Mutational analysis of a minibinder against RNA polymerase subunit sigma-24

The target is RNA polymerase subunit sigma-24 from Bacillota.

Target sequence: MDYKHEQLVDMDVPMAKNGDGEAFGRLIHKNKHSMYRIAKSILKNEYDAEDAIGAAILHAYAKIYSLRKNENFSHWLLKILINECYAIIRKRTKEIYTSEFIAAQGTYEDKHNDDELTNSLNYLEDDQKIVVILFYYEDMSLKDISKTLHVPEGTVKSRLYRAKGKLRDILGNSI

Starting binder sequence: RPPTAADEAEDARDERAISAIARRYVRLLPATDSGDPRIKRQAKLAQQSLLSENEALQRRRARRRQ

Predicted structure:
Amino acid sequence: MDYKHEQLVDMDVPMAKNGDGEAFGRLIHKNKHSMYRIAKSILKNEYDAEDAIGAAILHAYAKIYSLRKNENFSHWLLKILINECYAIIRKRTKEIYTSEFIAAQGTYEDKHNDDELTNSLNYLEDDQKIVVILFYYEDMSLKDISKTLHVPEGTVKSRLYRAKGKLRDILGNSI
Amino acid sequence: RPPTAADEAEDARDERAISAIARRYVRLLPATDSGDPRIKRQAKLAQQSLLSENEALQRRRARRRQ
């Protein structure tokens, strides 16, 4: 009989659902780069991104028992994260209305001669940027993106189309 | 059943504690990739402790609301 330690990693979701904190930690570790990419793309500063990630981790730990067997853990986690990011934005917007505020455009993000698509994403509208990330970086279907962002699939598709046009203009100009 | 001012103050303190737990968890994530096995293990144990701390805090909050 072959015994492989790697099969324990395949069991991390059911183990975490049963309260195994080490298994949950491994699931978070596997997704940390995706969580940072998404949170930084939605939120303007690193501290808010860390707050959203932390809130999402604790929320996921409390709720993983309800994760359905056919659900993708990573996509489920990222949905929780996106909701936390939007909650921070809503809170910031309400606070700004009580004080004078000049909205900062994401166009001041570093564009320092990188070939990375990620740098170009800062020139997209916020609703376009998140759709591009979920579709190309996180490999989510249009249907899953629609559910995650609470927008119709047709809207997801049109946002992707418009984002591609803008990125072509930006990256073509850079060449 | 209306909450008292003391209930609201304790809820605010609990929310700050939860936020602190969340930040501490996130700040440990780089250490979970450490090339030093002792640092990696210590970071993972600290993260488990933080999850337990949050769970206990959430149970206390739930009992207060009932």

Every structure described here is a prediction, and every outcome is inferred from those structures without any measurement of binding.

1. With Y25F, in the binder's first helix, the modelled interface deteriorates sharply. Tyrosine rests against target I57, and phenylalanine keeps that contact while lacking the hydroxyl group. No hydrogen bond from the hydroxyl to the target is apparent, so the contacts leave the loss unexplained. The starting design remains the parent sequence, the best so far and the one on which each variant is built.

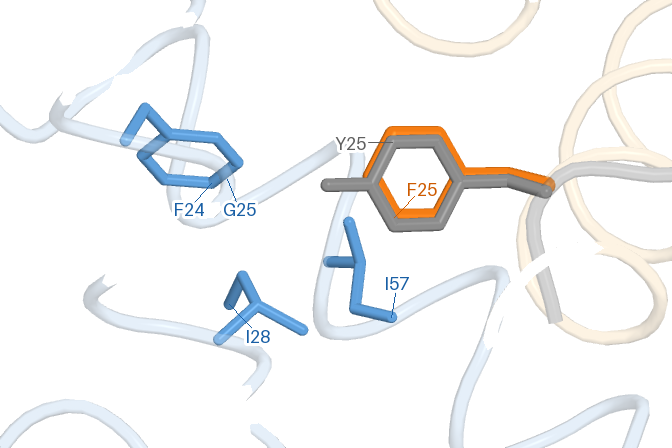
Y25F beside target F24, G25, I28 and I57, with the old side chain in gray, the new one in orange and target residues in blue. Only one of the repeated predictions is pictured each time, with dashes for its possible hydrogen bonds; the description keeps to bonds found in a majority of the models.

2. L51I, in the binder's second helix, makes the modelled interface much worse. Leucine lies against the aromatic target residues F24 and Y61, whereas isoleucine reaches only Y61. A new hydrogen bond from binder E55 to target Y61 does not compensate. Isoleucine has the same volume as leucine but branches nearer the backbone, which suggests that shape matters here.

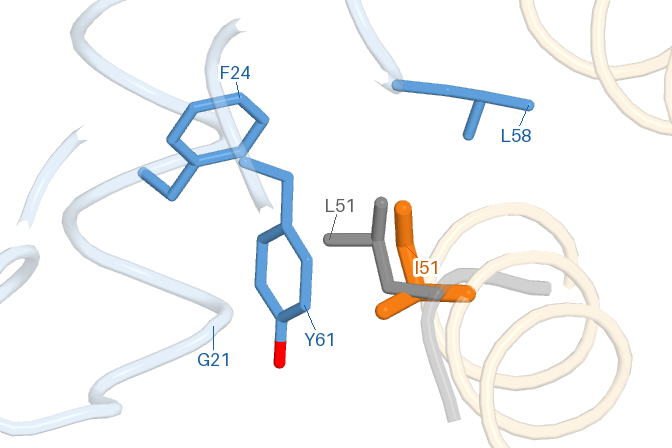
L51I with target G21, F24, L58 and Y61.

3. The modelled interface also deteriorates greatly with L51F. Phenylalanine retains leucine's contacts with target F24 and Y61 and extends to I57 and L58, while binder Q48 loses touch with target E22. Reaching more hydrophobic residues is therefore not enough. Both mutations at this position are consistent with a site that fits leucine better than a differently branched or larger side chain.

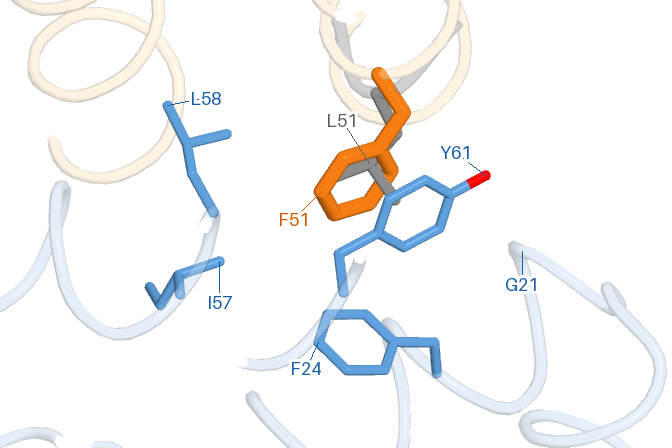
L51F among target G21, F24, I57, L58 and Y61.

4. V26I causes a severe deterioration of the modelled interface. In the parent sequence, this first-helix valine sits against target E50 and I53, but the variant cannot be placed on the target with confidence. Isoleucine is only a methylene group larger, so the site may have very little spare room, although no reliable structure is available to confirm this.

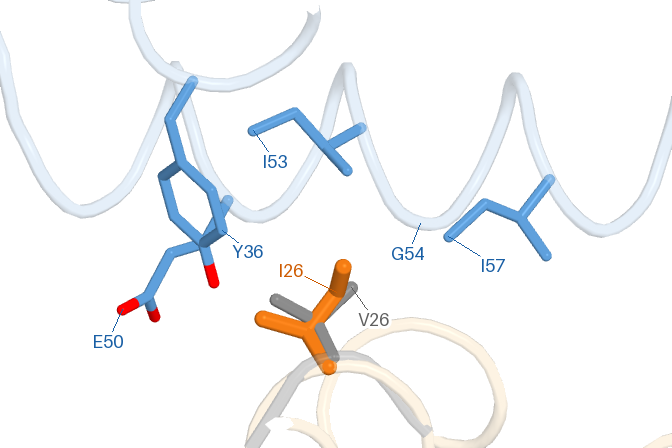
V26I near target Y36, E50, I53, G54 and I57.

5. For A22Y, the modelled interface is far poorer than that of the parent sequence. The binder's alanine faces target G54 and L58, and with tyrosine the position of the binder becomes uncertain. Because glycine has no side chain, target G54 lets another helix approach closely. A large ring opposite it would plausibly hold the helices apart.

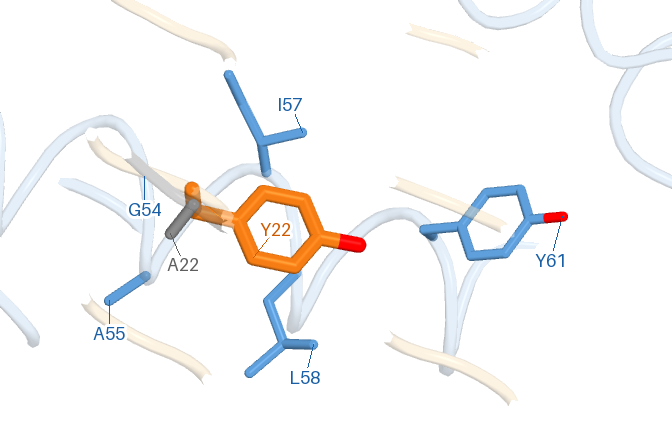
A22Y facing target G54, A55, I57, L58 and Y61.

6. Under L29Y, the modelled interface deteriorates substantially. The binder's leucine only grazes target I28, K32 and Y36, while tyrosine presses against H29, K32 and I57. Binder D33 also stops lying against target H29. The ring may crowd a region that accommodates leucine comfortably, but the contacts alone do not establish the cause.

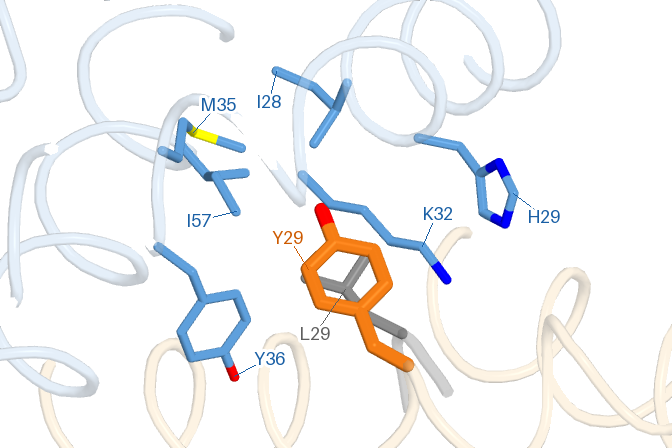
L29Y with target I28, H29, K32, M35, Y36 and I57.

7. I18A leaves the modelled interface essentially unchanged. Isoleucine and alanine at this first-helix position both make only marginal contact with target L58, so the larger side chain probably contributes little. The close contact between binder D33 and target H29 is lost here too, without evident cost, making it an unlikely explanation for the L29Y result. The mutation is not retained.

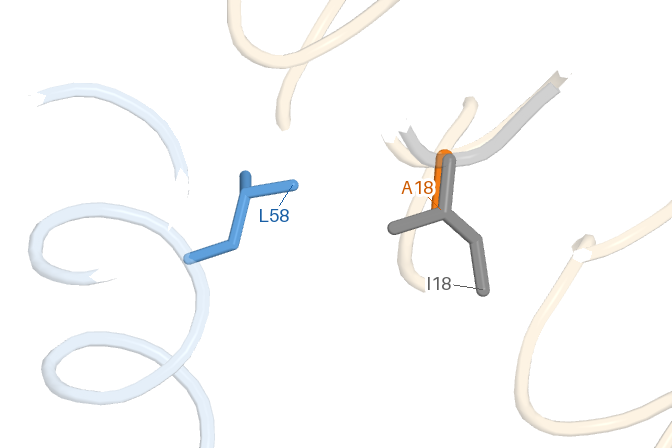
I18A next to target L58.

8. The modelled interface holds steady with Q48M. Glutamine, in the binder's second helix, lies against target G21 and E22, whereas methionine touches only E22, and binder D33 again eases away from target H29. Exchanging an amide for a nonpolar side chain of similar length appears to be tolerated. The parent sequence keeps Q48.

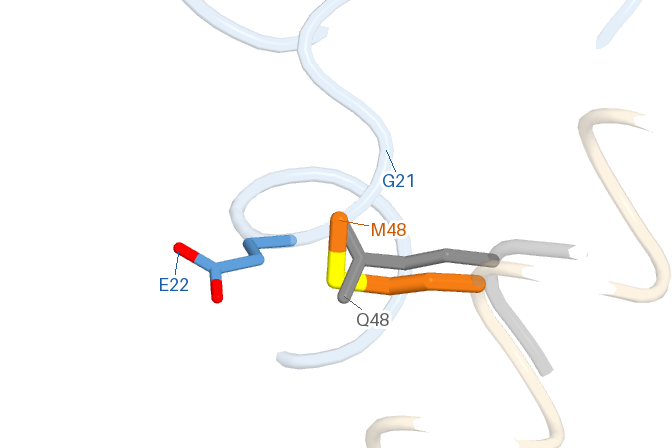
Q48M beside target G21 and E22.

9. A22E brings a large deterioration in the modelled interface. Glutamate keeps alanine's contacts with target G54 and L58 and adds A55, while binder D33 loses its close contact with target H29. None of the glutamate's partners offers a complementary charge. Burying a carboxylate may add a penalty, but bulk is the simpler inference because it also accounts for A22Y.

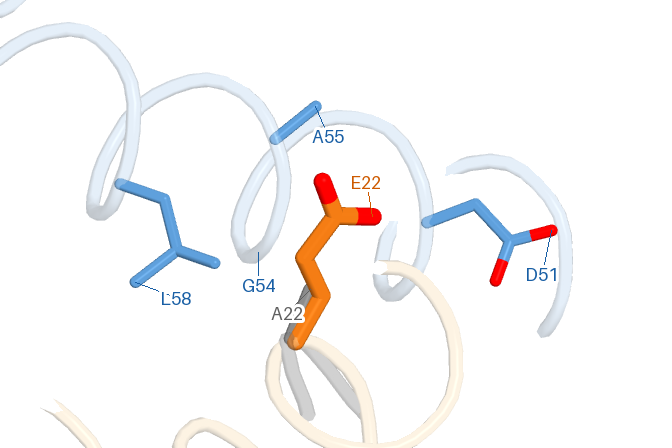
A22E with target D51, G54, A55 and L58.

10. T32I makes no appreciable difference to the modelled interface. The binder's threonine forms a hydrogen bond with target H29, which isoleucine replaces with a nonpolar contact, and binder D33 no longer rests on that histidine. Either the hydrogen bond is worth little or the new contact offsets its loss. The mutation is not carried forward.

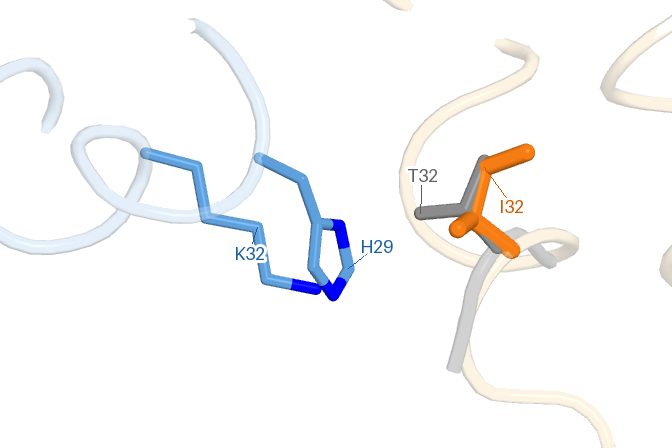
T32I near target H29 and K32.

11. With Y25A, the modelled interface deteriorates drastically. Alanine removes the ring that lay against target I57, and the prediction no longer settles on a reliable arrangement of the two proteins. The ring probably supplies useful buried surface, but Y25F shows that a ring alone is insufficient. The position appears to need the whole tyrosine side chain.

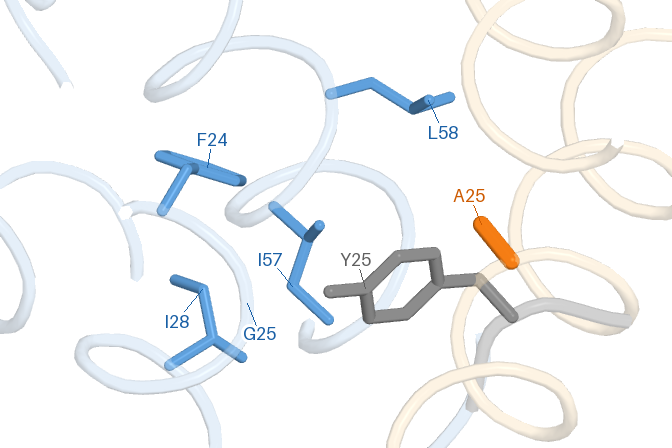
Y25A with target F24, G25, I28, I57 and L58.

12. A22V likewise leaves the modelled interface far worse. Alanine's contacts with target G54 and L58 give way to a complex too uncertain to interpret. Valine is uncharged and only modestly larger than alanine, yet it shares the outcome of tyrosine and glutamate. Size is the common factor, pointing to a very narrow gap opposite target G54.

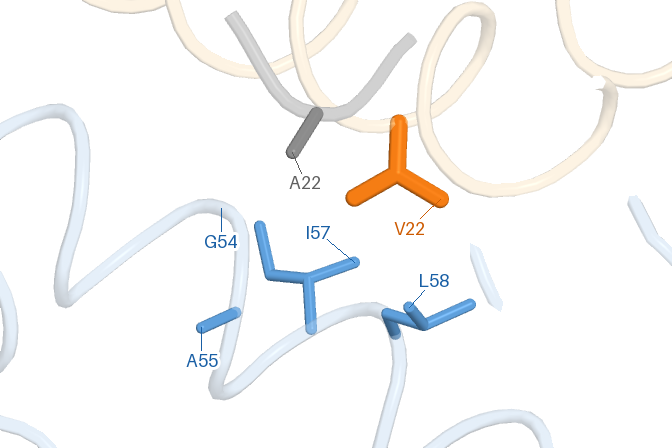
A22V opposite target G54, A55, I57 and L58.

13. On introducing I21A, the modelled interface improves. The binder's isoleucine lay against target L58, whereas alanine has no persistent partner. Elsewhere, binder R23 now meets target E50, binder Y25 meets target I28, and the backbone of binder V26 forms a hydrogen bond with target Y36. In exchange, binder A22 leaves target L58, binder T32 loses its hydrogen bond to target H29, and binder D33 loses its close contact with that residue. Removing bulk may let the first helix settle into a better position. This variant becomes the parent sequence.

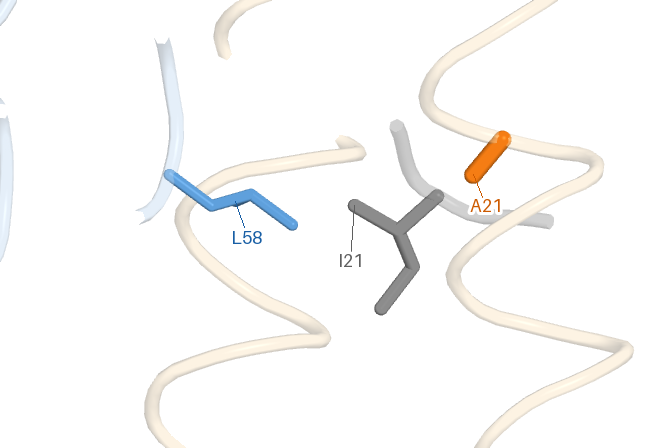
I21A beside target L58.

14. P30M improves the modelled interface relative to the new parent sequence. The binder's proline touches target Y36, and the longer, flexible methionine spans both Y36 and K32. Binder R23 gains a hydrogen bond to target Y47 and lies against Y47 and D51. Meanwhile, binder V26 loses its contact and backbone hydrogen bond with target Y36, and binder K44 parts from target E22. Methionine suits an aromatic ring and the hydrocarbon portion of a lysine, though relief of proline's backbone constraint could also contribute. The parent sequence now carries I21A+P30M.

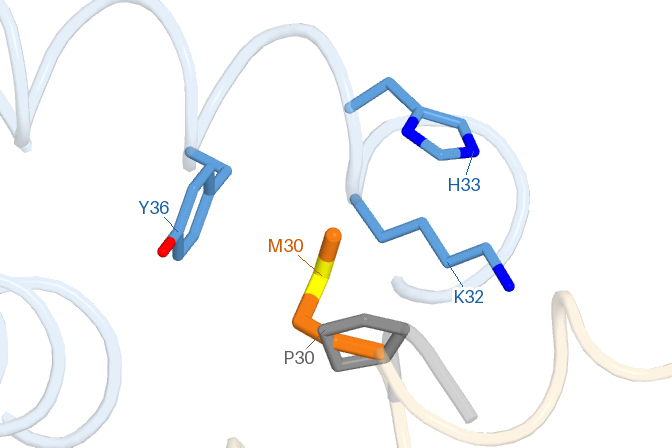
P30M with target K32, H33 and Y36.

15. The modelled interface is about the same after S19G. Serine, in the binder's first helix, only brushes target D51, and glycine makes no lasting contact. The serine hydroxyl thus seems to contribute little, and its removal brings no benefit. S19 stays in the parent sequence.

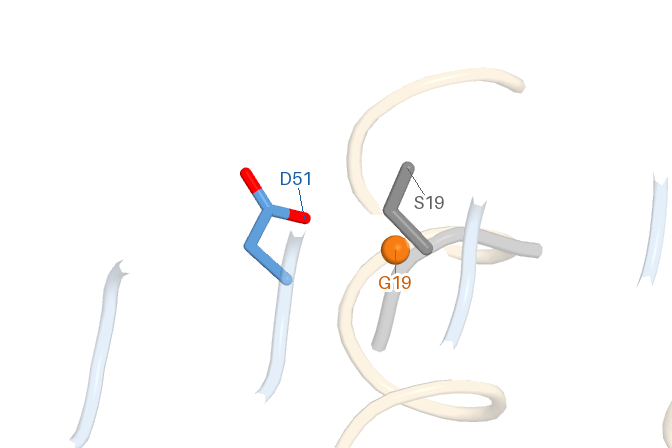
S19G near target D51.

16. With A22G, the modelled interface improves. Alanine in the parent sequence rests against target G54, whereas glycine makes only slight contact with it. Glycine usually costs some helix stability, but removing the methyl group may relieve crowding between the helices. This reading agrees with the losses for valine, glutamate and tyrosine, although those were tested on the starting design. The parent sequence becomes I21A+A22G+P30M.

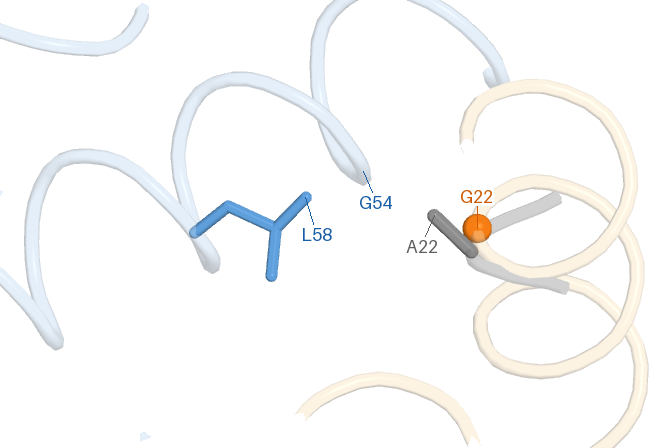
A22G facing target G54 and L58.

17. E55D neither improves nor worsens the modelled interface noticeably. Glutamate and aspartate at this second-helix position both sit at the fringe of target Y61. Shortening the side chain while keeping its charge probably matters little for so loose a contact, and E55 is kept.

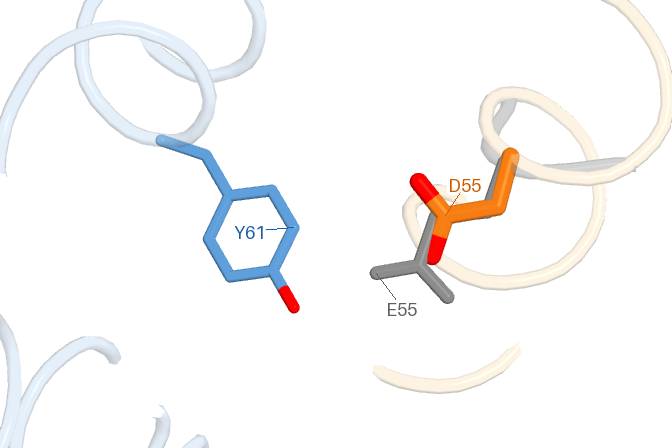
E55D beside target Y61.

18. For L50Y, the modelled interface remains comparable to that of the parent sequence. Leucine, in the binder's second helix, lies against target L58. Tyrosine preserves that contact, reaches target G54 and forms a hydrogen bond with its backbone. The site evidently has room for a ring, but the added interactions bring no net gain, perhaps because burying a hydroxyl costs about as much as the bond returns. The mutation is not adopted.

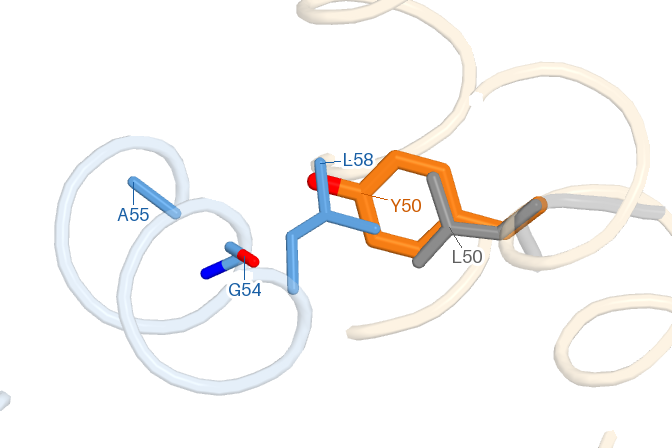
L50Y with target G54, A55 and L58.

The best design overall is I21A+A22G+P30M. Its modelled interface is far better than that of the starting design, and the complex is predicted with confidence.

Final binder sequence: RPPTAADEAEDARDERAISAAGRRYVRLLMATDSGDPRIKRQAKLAQQSLLSENEALQRRRARRRQ

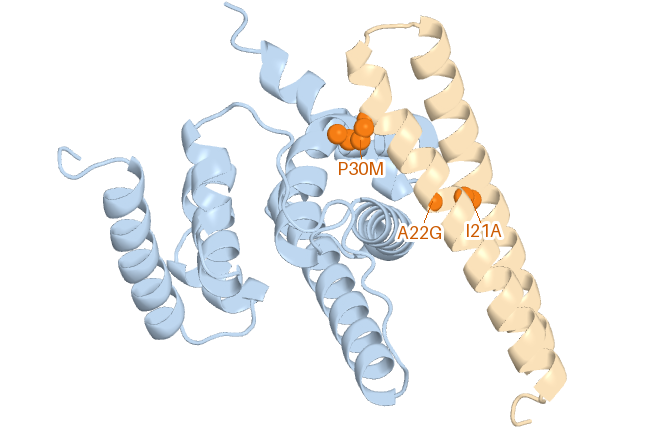
The whole final complex, with the target in pale blue, the binder in pale orange and the side chains that differ from the start as orange spheres.

The predictions favor a binder that fits the target's helical surface closely, with a largely nonpolar core. Tyrosine is preferred at binder position 25 against target I57, valine at 26 against target E50 and I53, and leucine at 51 against target Y61. Even conservative mutations at these positions are heavily penalized. Binder L50 and N54 cover target L58, with tyrosine also tolerated at 50. Binder L29 lies against target H29 and K32, while methionine, favored over proline at position 30, extends across target K32, H33 and Y36.

Charged and polar side chains complete the modelled interface. Binder R23 forms a salt bridge with target D51 and a hydrogen bond with Y47, binder R27 pairs with target E50, and binder D33 pairs with target K32 and hydrogen-bonds to H33. Binder T32 makes hydrogen bonds to target H29 and K32, as does binder Q47 to the backbone of target G21. The arginines, D33 and Q47 were not mutated, so their individual contributions are unknown.

Near target G54 and L58, the predictions favor small residues in the first helix, namely alanine at binder position 21 and glycine at 22. They argue against anything larger than alanine at 22, against tyrosine at 29, and against replacing Y25, V26 or L51 even with a close relative. The mutations tried at binder positions 18, 19, 32, 48 and 55 make little difference. Across this surface, the predictions reward side chains that fit the available space, and additional contacts alone are no guarantee of improvement.